# Mutating a minibinder against a bacterial serine aminopeptidase S33 domain-containing protein

Target sequence: MTGPAPERVTIEGDGGIRLEARWDRPPTPHGAIVFCHPHPQHGGTMTAPLMHKVTKGLVARGLAVLRFNFRGVGLSSGDWAGGLGEIDDVAAAVHHAGTELPDVTPGLAGWSFGAATALAWQAREQDATPFAGIAPPVRTELVERLPQPHELVPARRLFILGDRDQFVTVEDMTGYVAEAGGALNVLSGSDHFFYFREDRVATMIADHFTNEE

Starting minibinder: MDERRLARILREALEDGFDENFARFLVFYLRFAKNEEDAEDRVETFVRYNSEYYMDDDEDPEDIIERLVRIVR

Predicted structure:
């Protein structure tokens, strides 16, 4: 019925970096999503509650999910690298997912810092992998690198924001998305943490990656 | 909540044996508490929604909540 228990793996990155990671998989996945966690210096990890609940929703919809801890988090090697080395961590995770599941549709997702870092990777690589971002901080000092909209190549992109987010206004996110392209879903009553709304967030992201209406 | 109080909470949670990432994320979440009642509500929410990977099946969430509320106060 549901997929097997989470599978723990180590992702090998450049320069000897080793990233703690885990797969959550249905028996026959039709897509593979790399899911990036919030800011390491604020305690973000791959196991934060929203990460977990979104992952469960995606697996229930036939998507494999790779979560990993950025360098210096949990059992990952290395140390906080100023937001730039963390882009290389996204690269390593994307590479791992593509190697492990080469025949399924790829996707990239993140929450907060994780979403911004994933976008930075897409800008650097001119990557068009379908993307879902939960509250990437546009115009805040919460993240070290967020690409300008023009640095992104066209791709299927979904942005999710709570209208009570403490860091990002609906106005600023609307402006970013208007220039970058993509869709913006605003959840009335939610803040940056989305507590009690995790199933709504998971459904939006799962629909996005499965193209369901 | 002011930065000195948040720093004390983090220190005391670590001294009480809580996982460092768990404690840091709790403190980050508590930063946005509006008042003491909200801070305590945030502790409860945080523990219940993080229990699946920070607590063994036989740990009592109510005990964890009581310990953290005491630290927050």
């Amino acid at each position: 019925m549901t997929g097997p228990a989470p599978e723990r793996v180590t992702i090998e990155g450049d320069g000897g970096i080793r990233l703690e990671a885990r797969w959550d998989r249905p028996p026959t996945p039709h897509g593979a999503i790399v899911f990036c966690h919030p800011h390491p210096q604020h305690g973000g990890t791959m196991t934060a509650p929203l990460m977990h609940k979104v992952t469960k929703g995606l697996v229930a919809r036939g998507l494999a999910v790779l979560r990993f801890n950025f360098r210096g988090v949990g059992l990952s090697s290395g140390d906080w690298a100023g937001g730039l080395g963390e882009i290389d961590d996204v690269a390593a995770a994307v590479h791992h997912a593509g190697t492990e599941l080469p025949d399924v549709t790829p996707g990239l997702a993140g929450w907060s810092f994780g979403a911004a870092t994933a976008l930075a990777w897409q800008a650097r690589e001119q990557d068009a992998t379908p993307f879902a971002g939960i509250a990437p901080p546009v115009r805040t000092e919460l993240v070290e690198r967020l690409p300008q909209p023009h640095e992104l190549v066209p791709a299927r992109r979904l942005f999710i924001l709570g209208d009570r987010d403490q860091f990002v206004t609906v106005e600023d996110m609307t402006g970013y998305v208007a220039e970058a392209g993509g869709a913006l879903n605003v959840l009335s009553g939610s803040d940056h943490f989305f507590y009690f709304r995790e199933d709504r967030v998971a459904t939006m992201i799962a629909d996005h990656f499965t193209n369901e209406e | 909540m002011d930065e000195r109080r948040l720093a004390r909470i983090l220190r005391e949670a670590l001294e009480d044996g809580f996982d460092e990432n768990f404690a840091r994320f709790l403190v980050f979440y508590l930063r946005f508490a509006k008042n003491e009642e909200d801070a305590e509500d945030r502790v409860e929410t945080f523990v219940r929604y993080n229990s699946e990977y920070y607590m063994d099946d036989d740990e009592d969430p109510e005990d964890i909540i009581e310990r953290l509320v005491r630290i927050v106060r």

All structures and changes in binding described here were predicted by computation, and none was measured.

## Design 1: N50Y

N50Y was predicted to impair binding relative to the starting sequence, which remained the template. N50, on binder helix 3, had rested against target P49, whereas the tyrosine variant could not be placed reliably on the target. The larger ring may not have fitted among the surrounding side chains.

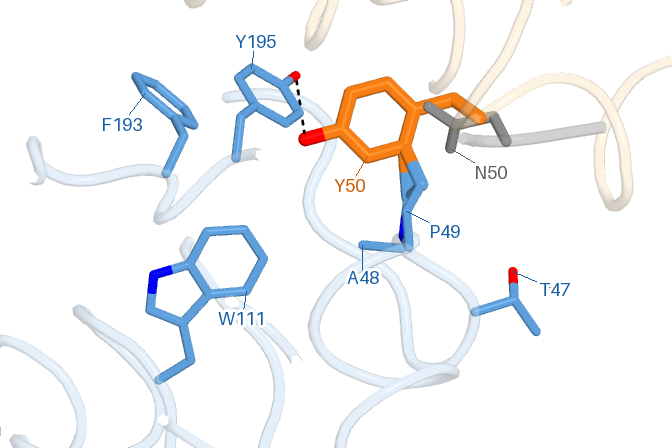
N50Y with the old side chain in gray, the new one in orange, and target residues including P49 and Y195 in blue. Dashes in these pictures mark polar contacts in a single prediction; the description keeps to bonds found in a majority of the models.

## Design 2: F32Y

Predicted affinity fell with F32Y. On binder helix 2, F32 had nestled against target loop residues Q166, F167 and F193. Adding a hydroxyl left no convincing complex, suggesting that this largely aromatic patch preferred a wholly nonpolar ring.

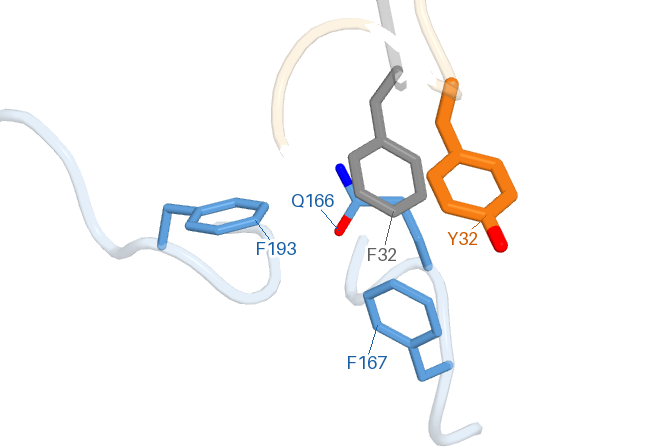
F32Y beside target Q166, F167 and F193.

## Design 3: F25L/F28V/E52D/Y53H

F25L/F28V/E52D/Y53H underperformed in silico. In the template, F25 lay among target P38, G43, G44, W111 and F193, while F28 met target H42, F167 and F193. On helix 3, Y53 covered target P49 and H52, and E52 grazed that histidine. The variant had no dependable binding mode. Lost aromatic surface was a plausible cause, although no single mutation could be blamed.

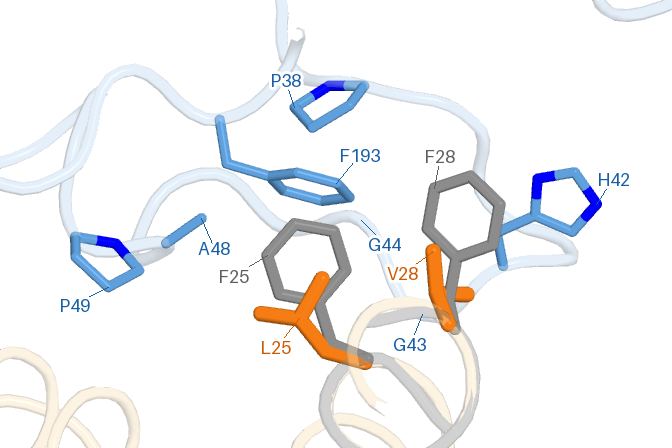
F25L and F28V overlaid on the template's pose, near target P38, H42, G43, G44 and F193.

## Design 4: N21Y/F25T/F32A/Y49F

The combination N21Y/F25T/F32A/Y49F was expected to reduce affinity. Binder N21, on helix 2, had touched target T45, and binder Y49, on helix 3, had leaned on target P49, K53, Y195 and F196. The variant's placement was uncertain. Stripping the rings from F25 and F32 probably cost hydrophobic packing, but their effects were not separated from the rest.

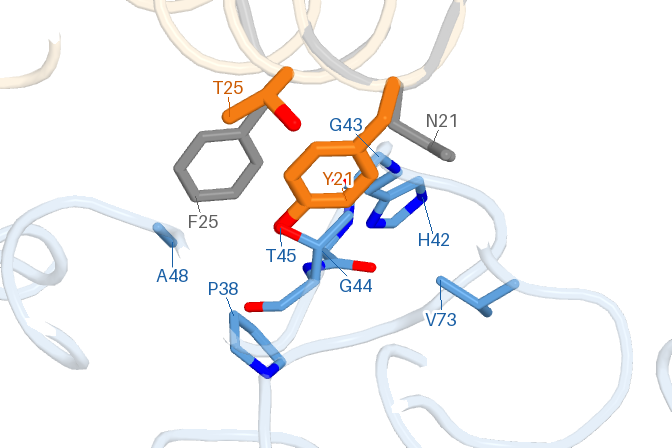
F25T and N21Y overlaid on the template's pose, near target P38, G43, G44 and T45.

## Design 5: F32D

F32D lowered predicted affinity. No trustworthy complex emerged to show what replaced the phenylalanine's contacts. Aspartate is short and costly to remove from water, so it was probably a poor partner for the rings of target F167 and F193.

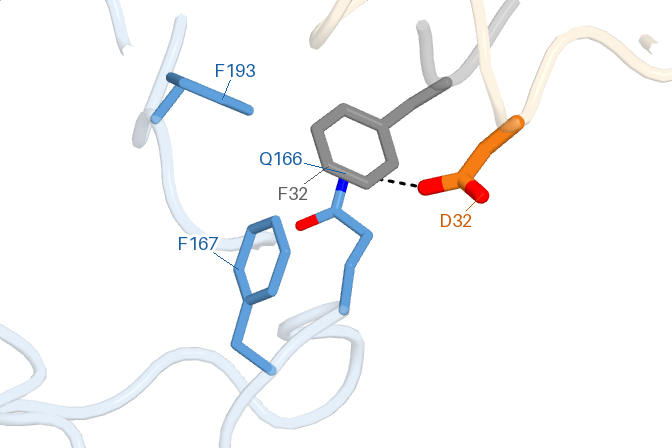
F32D with target Q166, F167 and F193.

## Design 6: R24N/Y29G/F32S/Y49V

Together, R24N/Y29G/F32S/Y49V were predicted to impair binding. On helix 2, R24 had only skimmed target Q41, H42 and G43, but Y29 had pressed against target F193 and Y195. With the rings at binder positions 29, 32 and 49 gone, the docking was unresolved. Glycine might also have loosened the helix, though individual effects were unknown.

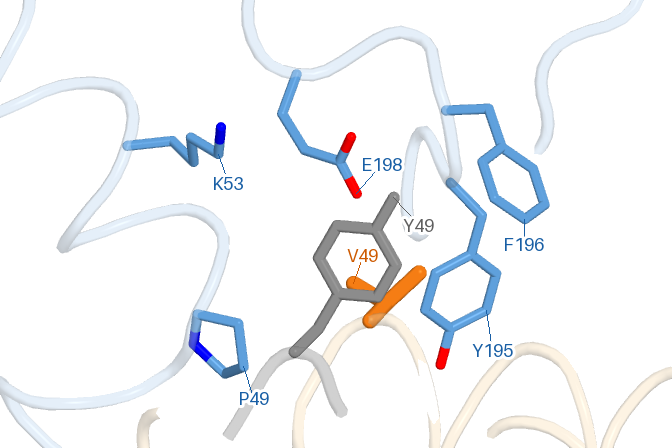
Y49V near target P49, K53, Y195 and F196.

## Design 7: E52K

E52K left predicted affinity about the same and was not kept. The glutamate had just brushed target H52, and the lysine found no lasting partner. Tolerance of a charge reversal suggested that this position contributed little in the starting template.

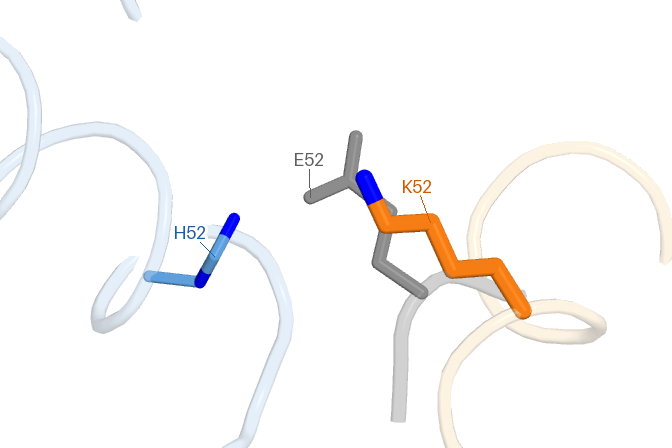
E52K next to target H52.

## Design 8: Y49A

Predicted affinity rose with Y49A, which became the template. Alanine retained the contacts with target Y195 and F196 but gave up those with P49 and K53. Elsewhere, binder F46 now reached target Y195, and binder Y54 reached target P49. Trimming the bulky tyrosine may have let neighboring residues settle against the target, so a side chain with extensive contacts was not necessarily the best fit.

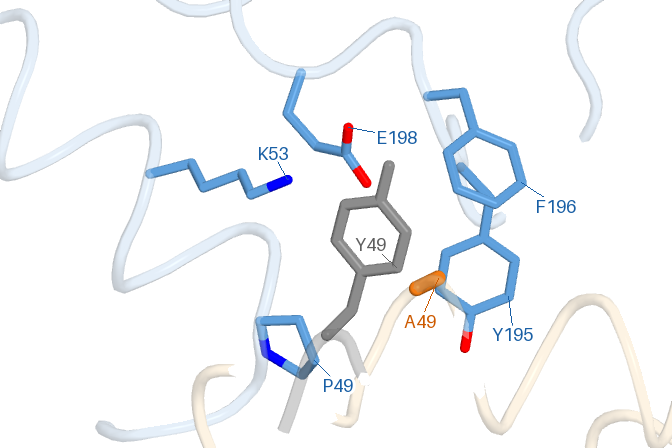
Y49A near target P49, K53, Y195 and F196.

## Design 9: N50Y

On the A49 template, N50Y was expected to enhance affinity greatly, and it was carried forward. Tyrosine stayed against target P49 but lost a hydrogen bond that asparagine made to target Y195 in this template. Binder F25 gained contact with target G44 and a backbone-to-backbone hydrogen bond with target H42, while binder A49 traded target F196 for P49. Binder R24 lost its packing against target G43, as did binder Y54 against target P49.

The same mutation had underperformed in silico in design 1, and the only difference was Y49A. A reasonable inference was that removing the ring at position 49 made room for one at 50, allowing the binder to reseat.

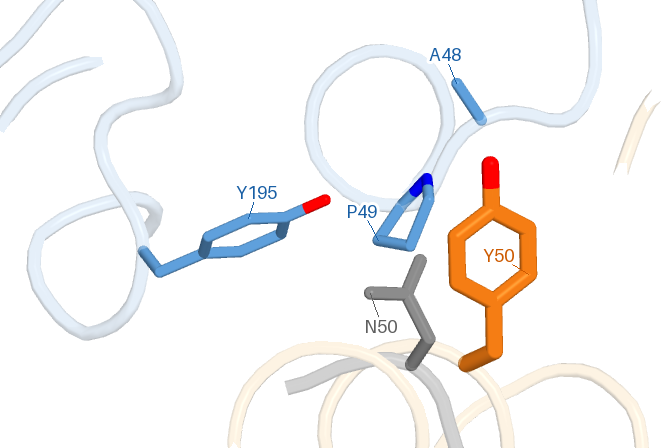
N50Y beside target A48, P49 and Y195.

## Design 10: V69K

V69K made no appreciable difference to predicted binding, so the template kept valine. Neither side chain at this helix 4 position engaged the target consistently, which fitted the neutral result.

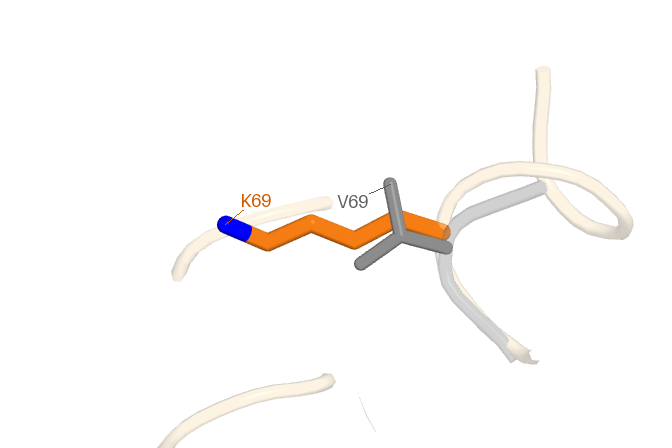
V69K, with no target residue near enough to draw.

## Design 11: R11E/L14V/R24K/D63E

R11E/L14V/R24K/D63E outperformed the template in silico and replaced it. K24 settled against target G43, where arginine had made only glancing contact, and binder Y53 lost touch with target P49. Positions 11 and 14 on helix 1 and 63 on helix 4 had no persistent target contacts before or after. These small shifts did not clearly explain the gain or identify its source.

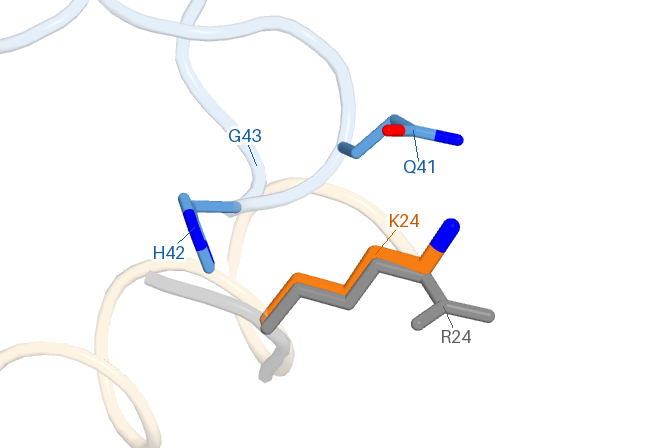
R24K alongside target Q41, H42 and G43.

## Design 12: E12K

With E12K, predicted affinity was essentially unchanged, and the mutation was not retained. This helix 1 position formed no stable contact with the target, whichever charge it carried.

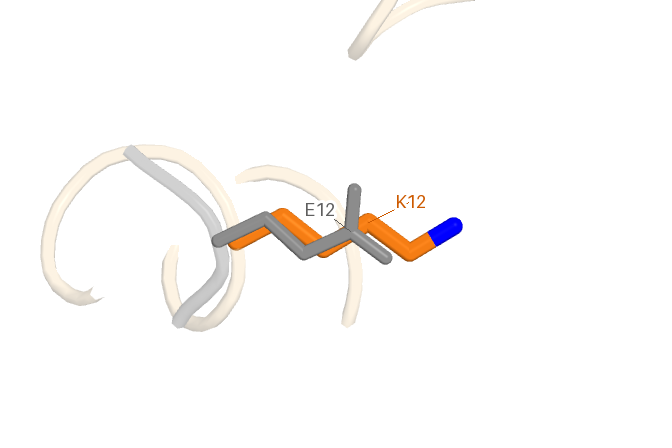
E12K, with no target residue close enough to show.

## Design 13: N21G/F25L/F32Y/T45I

Predicted affinity fell sharply with N21G/F25L/F32Y/T45I. Binder N21 had contacted target G43 and T45, while the binder's own T45, on helix 3, had sat against target Y195 and F196. The rings of F25 and F32 had both met target F193. The variant yielded no credible bound arrangement. F32Y had been unfavorable alone in the starting template, but any of these mutations could have contributed here.

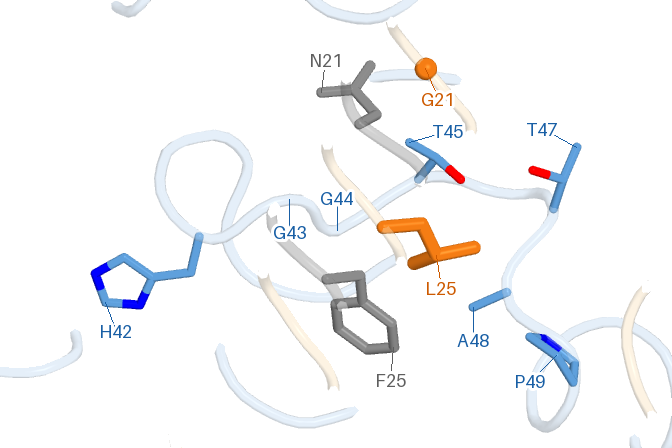
F25L and N21G near target H42, G43, G44 and T45.

## Design 14: F25Y

F25Y was predicted to impair binding severely. F25 had been tucked among target P38, G43, G44, W111 and F193, with its backbone hydrogen-bonded to that of target H42. The tyrosine variant could not be positioned with confidence. The site apparently lacked either the space or a polar partner for the added hydroxyl.

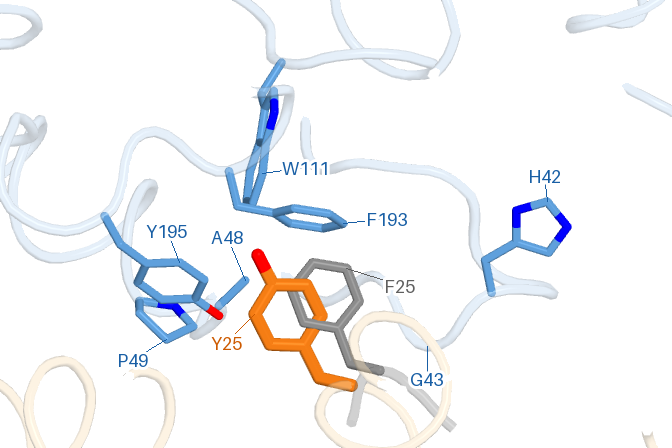
F25Y among target H42, G43, W111 and F193.

## Design 15: T45Y

T45Y underperformed in silico by a wide margin. Like threonine, tyrosine lay against target Y195 and F196, and it added a hydrogen bond to target E198. The contacts therefore did not explain the loss. The larger side chain may have strained the fit of helix 3, at a cost the new bond could not repay.

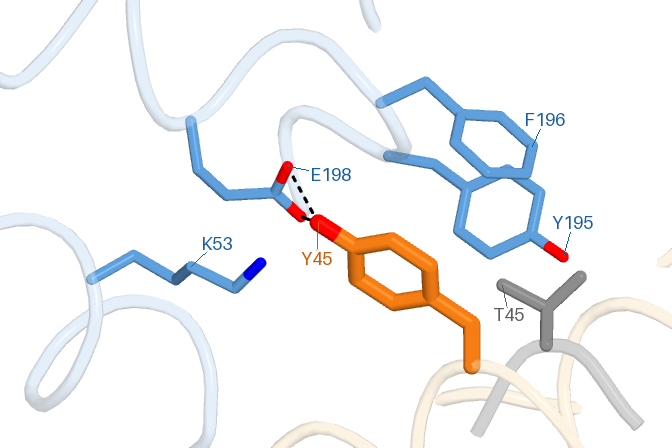
T45Y with target K53, Y195, F196 and E198.

## Design 16: F25E

F25E was expected to reduce affinity greatly. The ring's packing and the backbone hydrogen bond disappeared, leaving glutamate only faintly in touch with target H42, G43, A48 and Y195. A new hydrogen bond from binder Y53 to target K53 did not compensate. Taken with F25Y, this pointed to a site suited to a nonpolar ring.

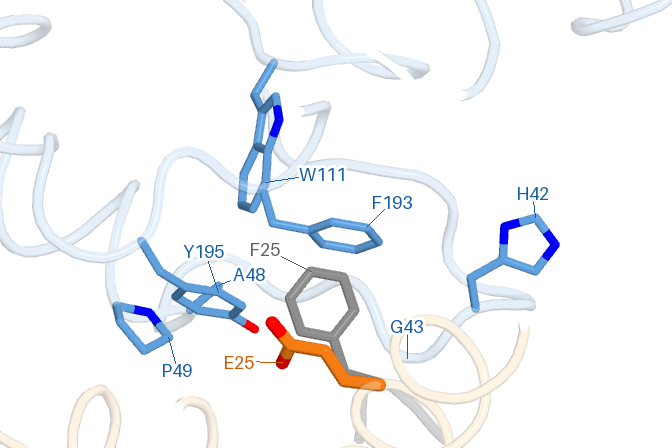
F25E near target H42, G43, A48 and Y195.

## Design 17: F32E/A49V/E52H/Y53I

F32E/A49V/E52H/Y53I brought a steep fall in predicted affinity. In this template, binder E52 formed a salt bridge with target K53, Y53 lay against target H52 and K53, and A49 fitted against target P49 and Y195. No reliable complex was obtained for the variant. Charge beside target F167 and F193, extra bulk at binder position 49, and removal of the E52 carboxylate or Y53 ring were all possible causes.

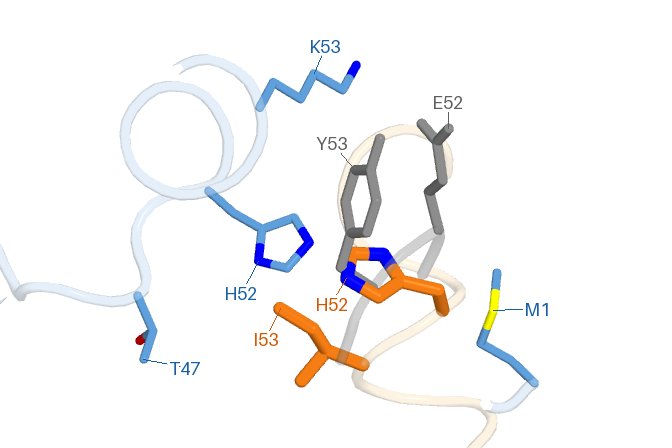
Y53I and E52H overlaid on the template's pose, near target T47, H52 and K53.

## Design 18: K24R

The reversion K24R had little effect on predicted affinity, and lysine stayed. Both side chains rested on target G43. Their equivalence suggested that R24K alone did not account for the gain in design 11.

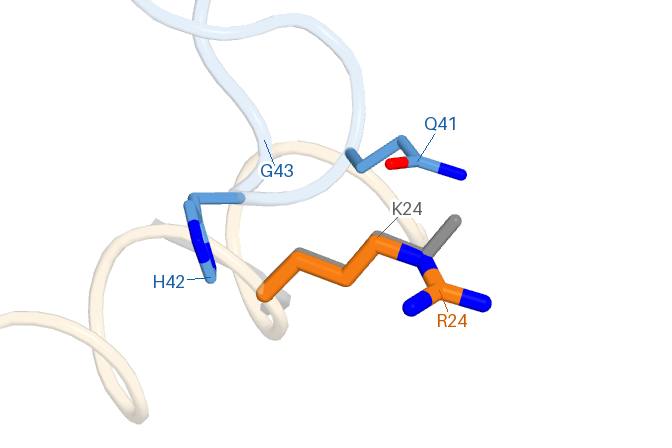
K24R alongside target Q41, H42 and G43.

## The final design and what the predictions favored

Design 11 was the best overall, carrying R11E/L14V/R24K/Y49A/N50Y/D63E. It far outperformed the starting sequence in silico, and its interface was modelled with confidence.

Final sequence: MDERRLARILEEAVEDGFDENFAKFLVFYLRFAKNEEDAEDRVETFVRAYSEYYMDDDEDPEEIIERLVRIVR

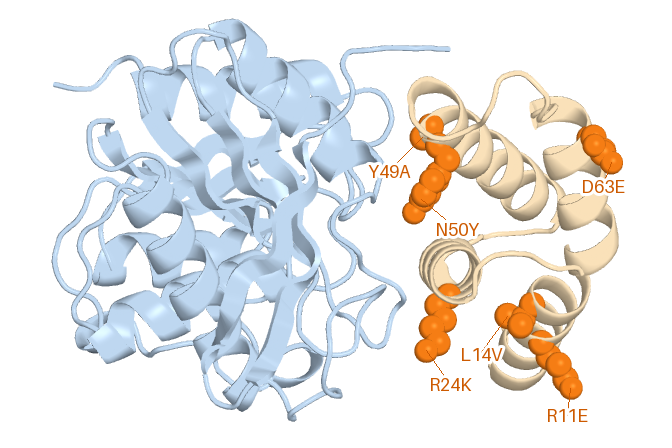
The final complex, with the target in pale blue, the binder in pale orange and side chains that differ from the start as orange spheres.

The predictions favored an aromatic face on binder helix 2, with F25, F28, Y29 and F32 gathered around target F193. The evidence was clearest for phenylalanine at 25 and 32, where either tyrosine or an acidic residue lowered predicted affinity. F28 and Y29 were changed only in combinations, so their case rested mainly on contacts. Position 24 accepted lysine or arginine.

On helix 3, the predictions favored compact side chains facing target Y195, namely threonine at 45 and alanine at 49. Tyrosine at 50, against target P49, was favored only once position 49 was alanine. Nearby, binder E52 paired with target K53, binder Y53 covered target H52 and K53, and binder loop residue Y54 hydrogen-bonded to target H52 and the backbone of T47, although the individual value of these contacts was not established.

The changes to avoid, by these predictions, were added polarity at binder positions 25 and 32, removal of several interface rings at once, tyrosine at 45, and tyrosines at both 49 and 50.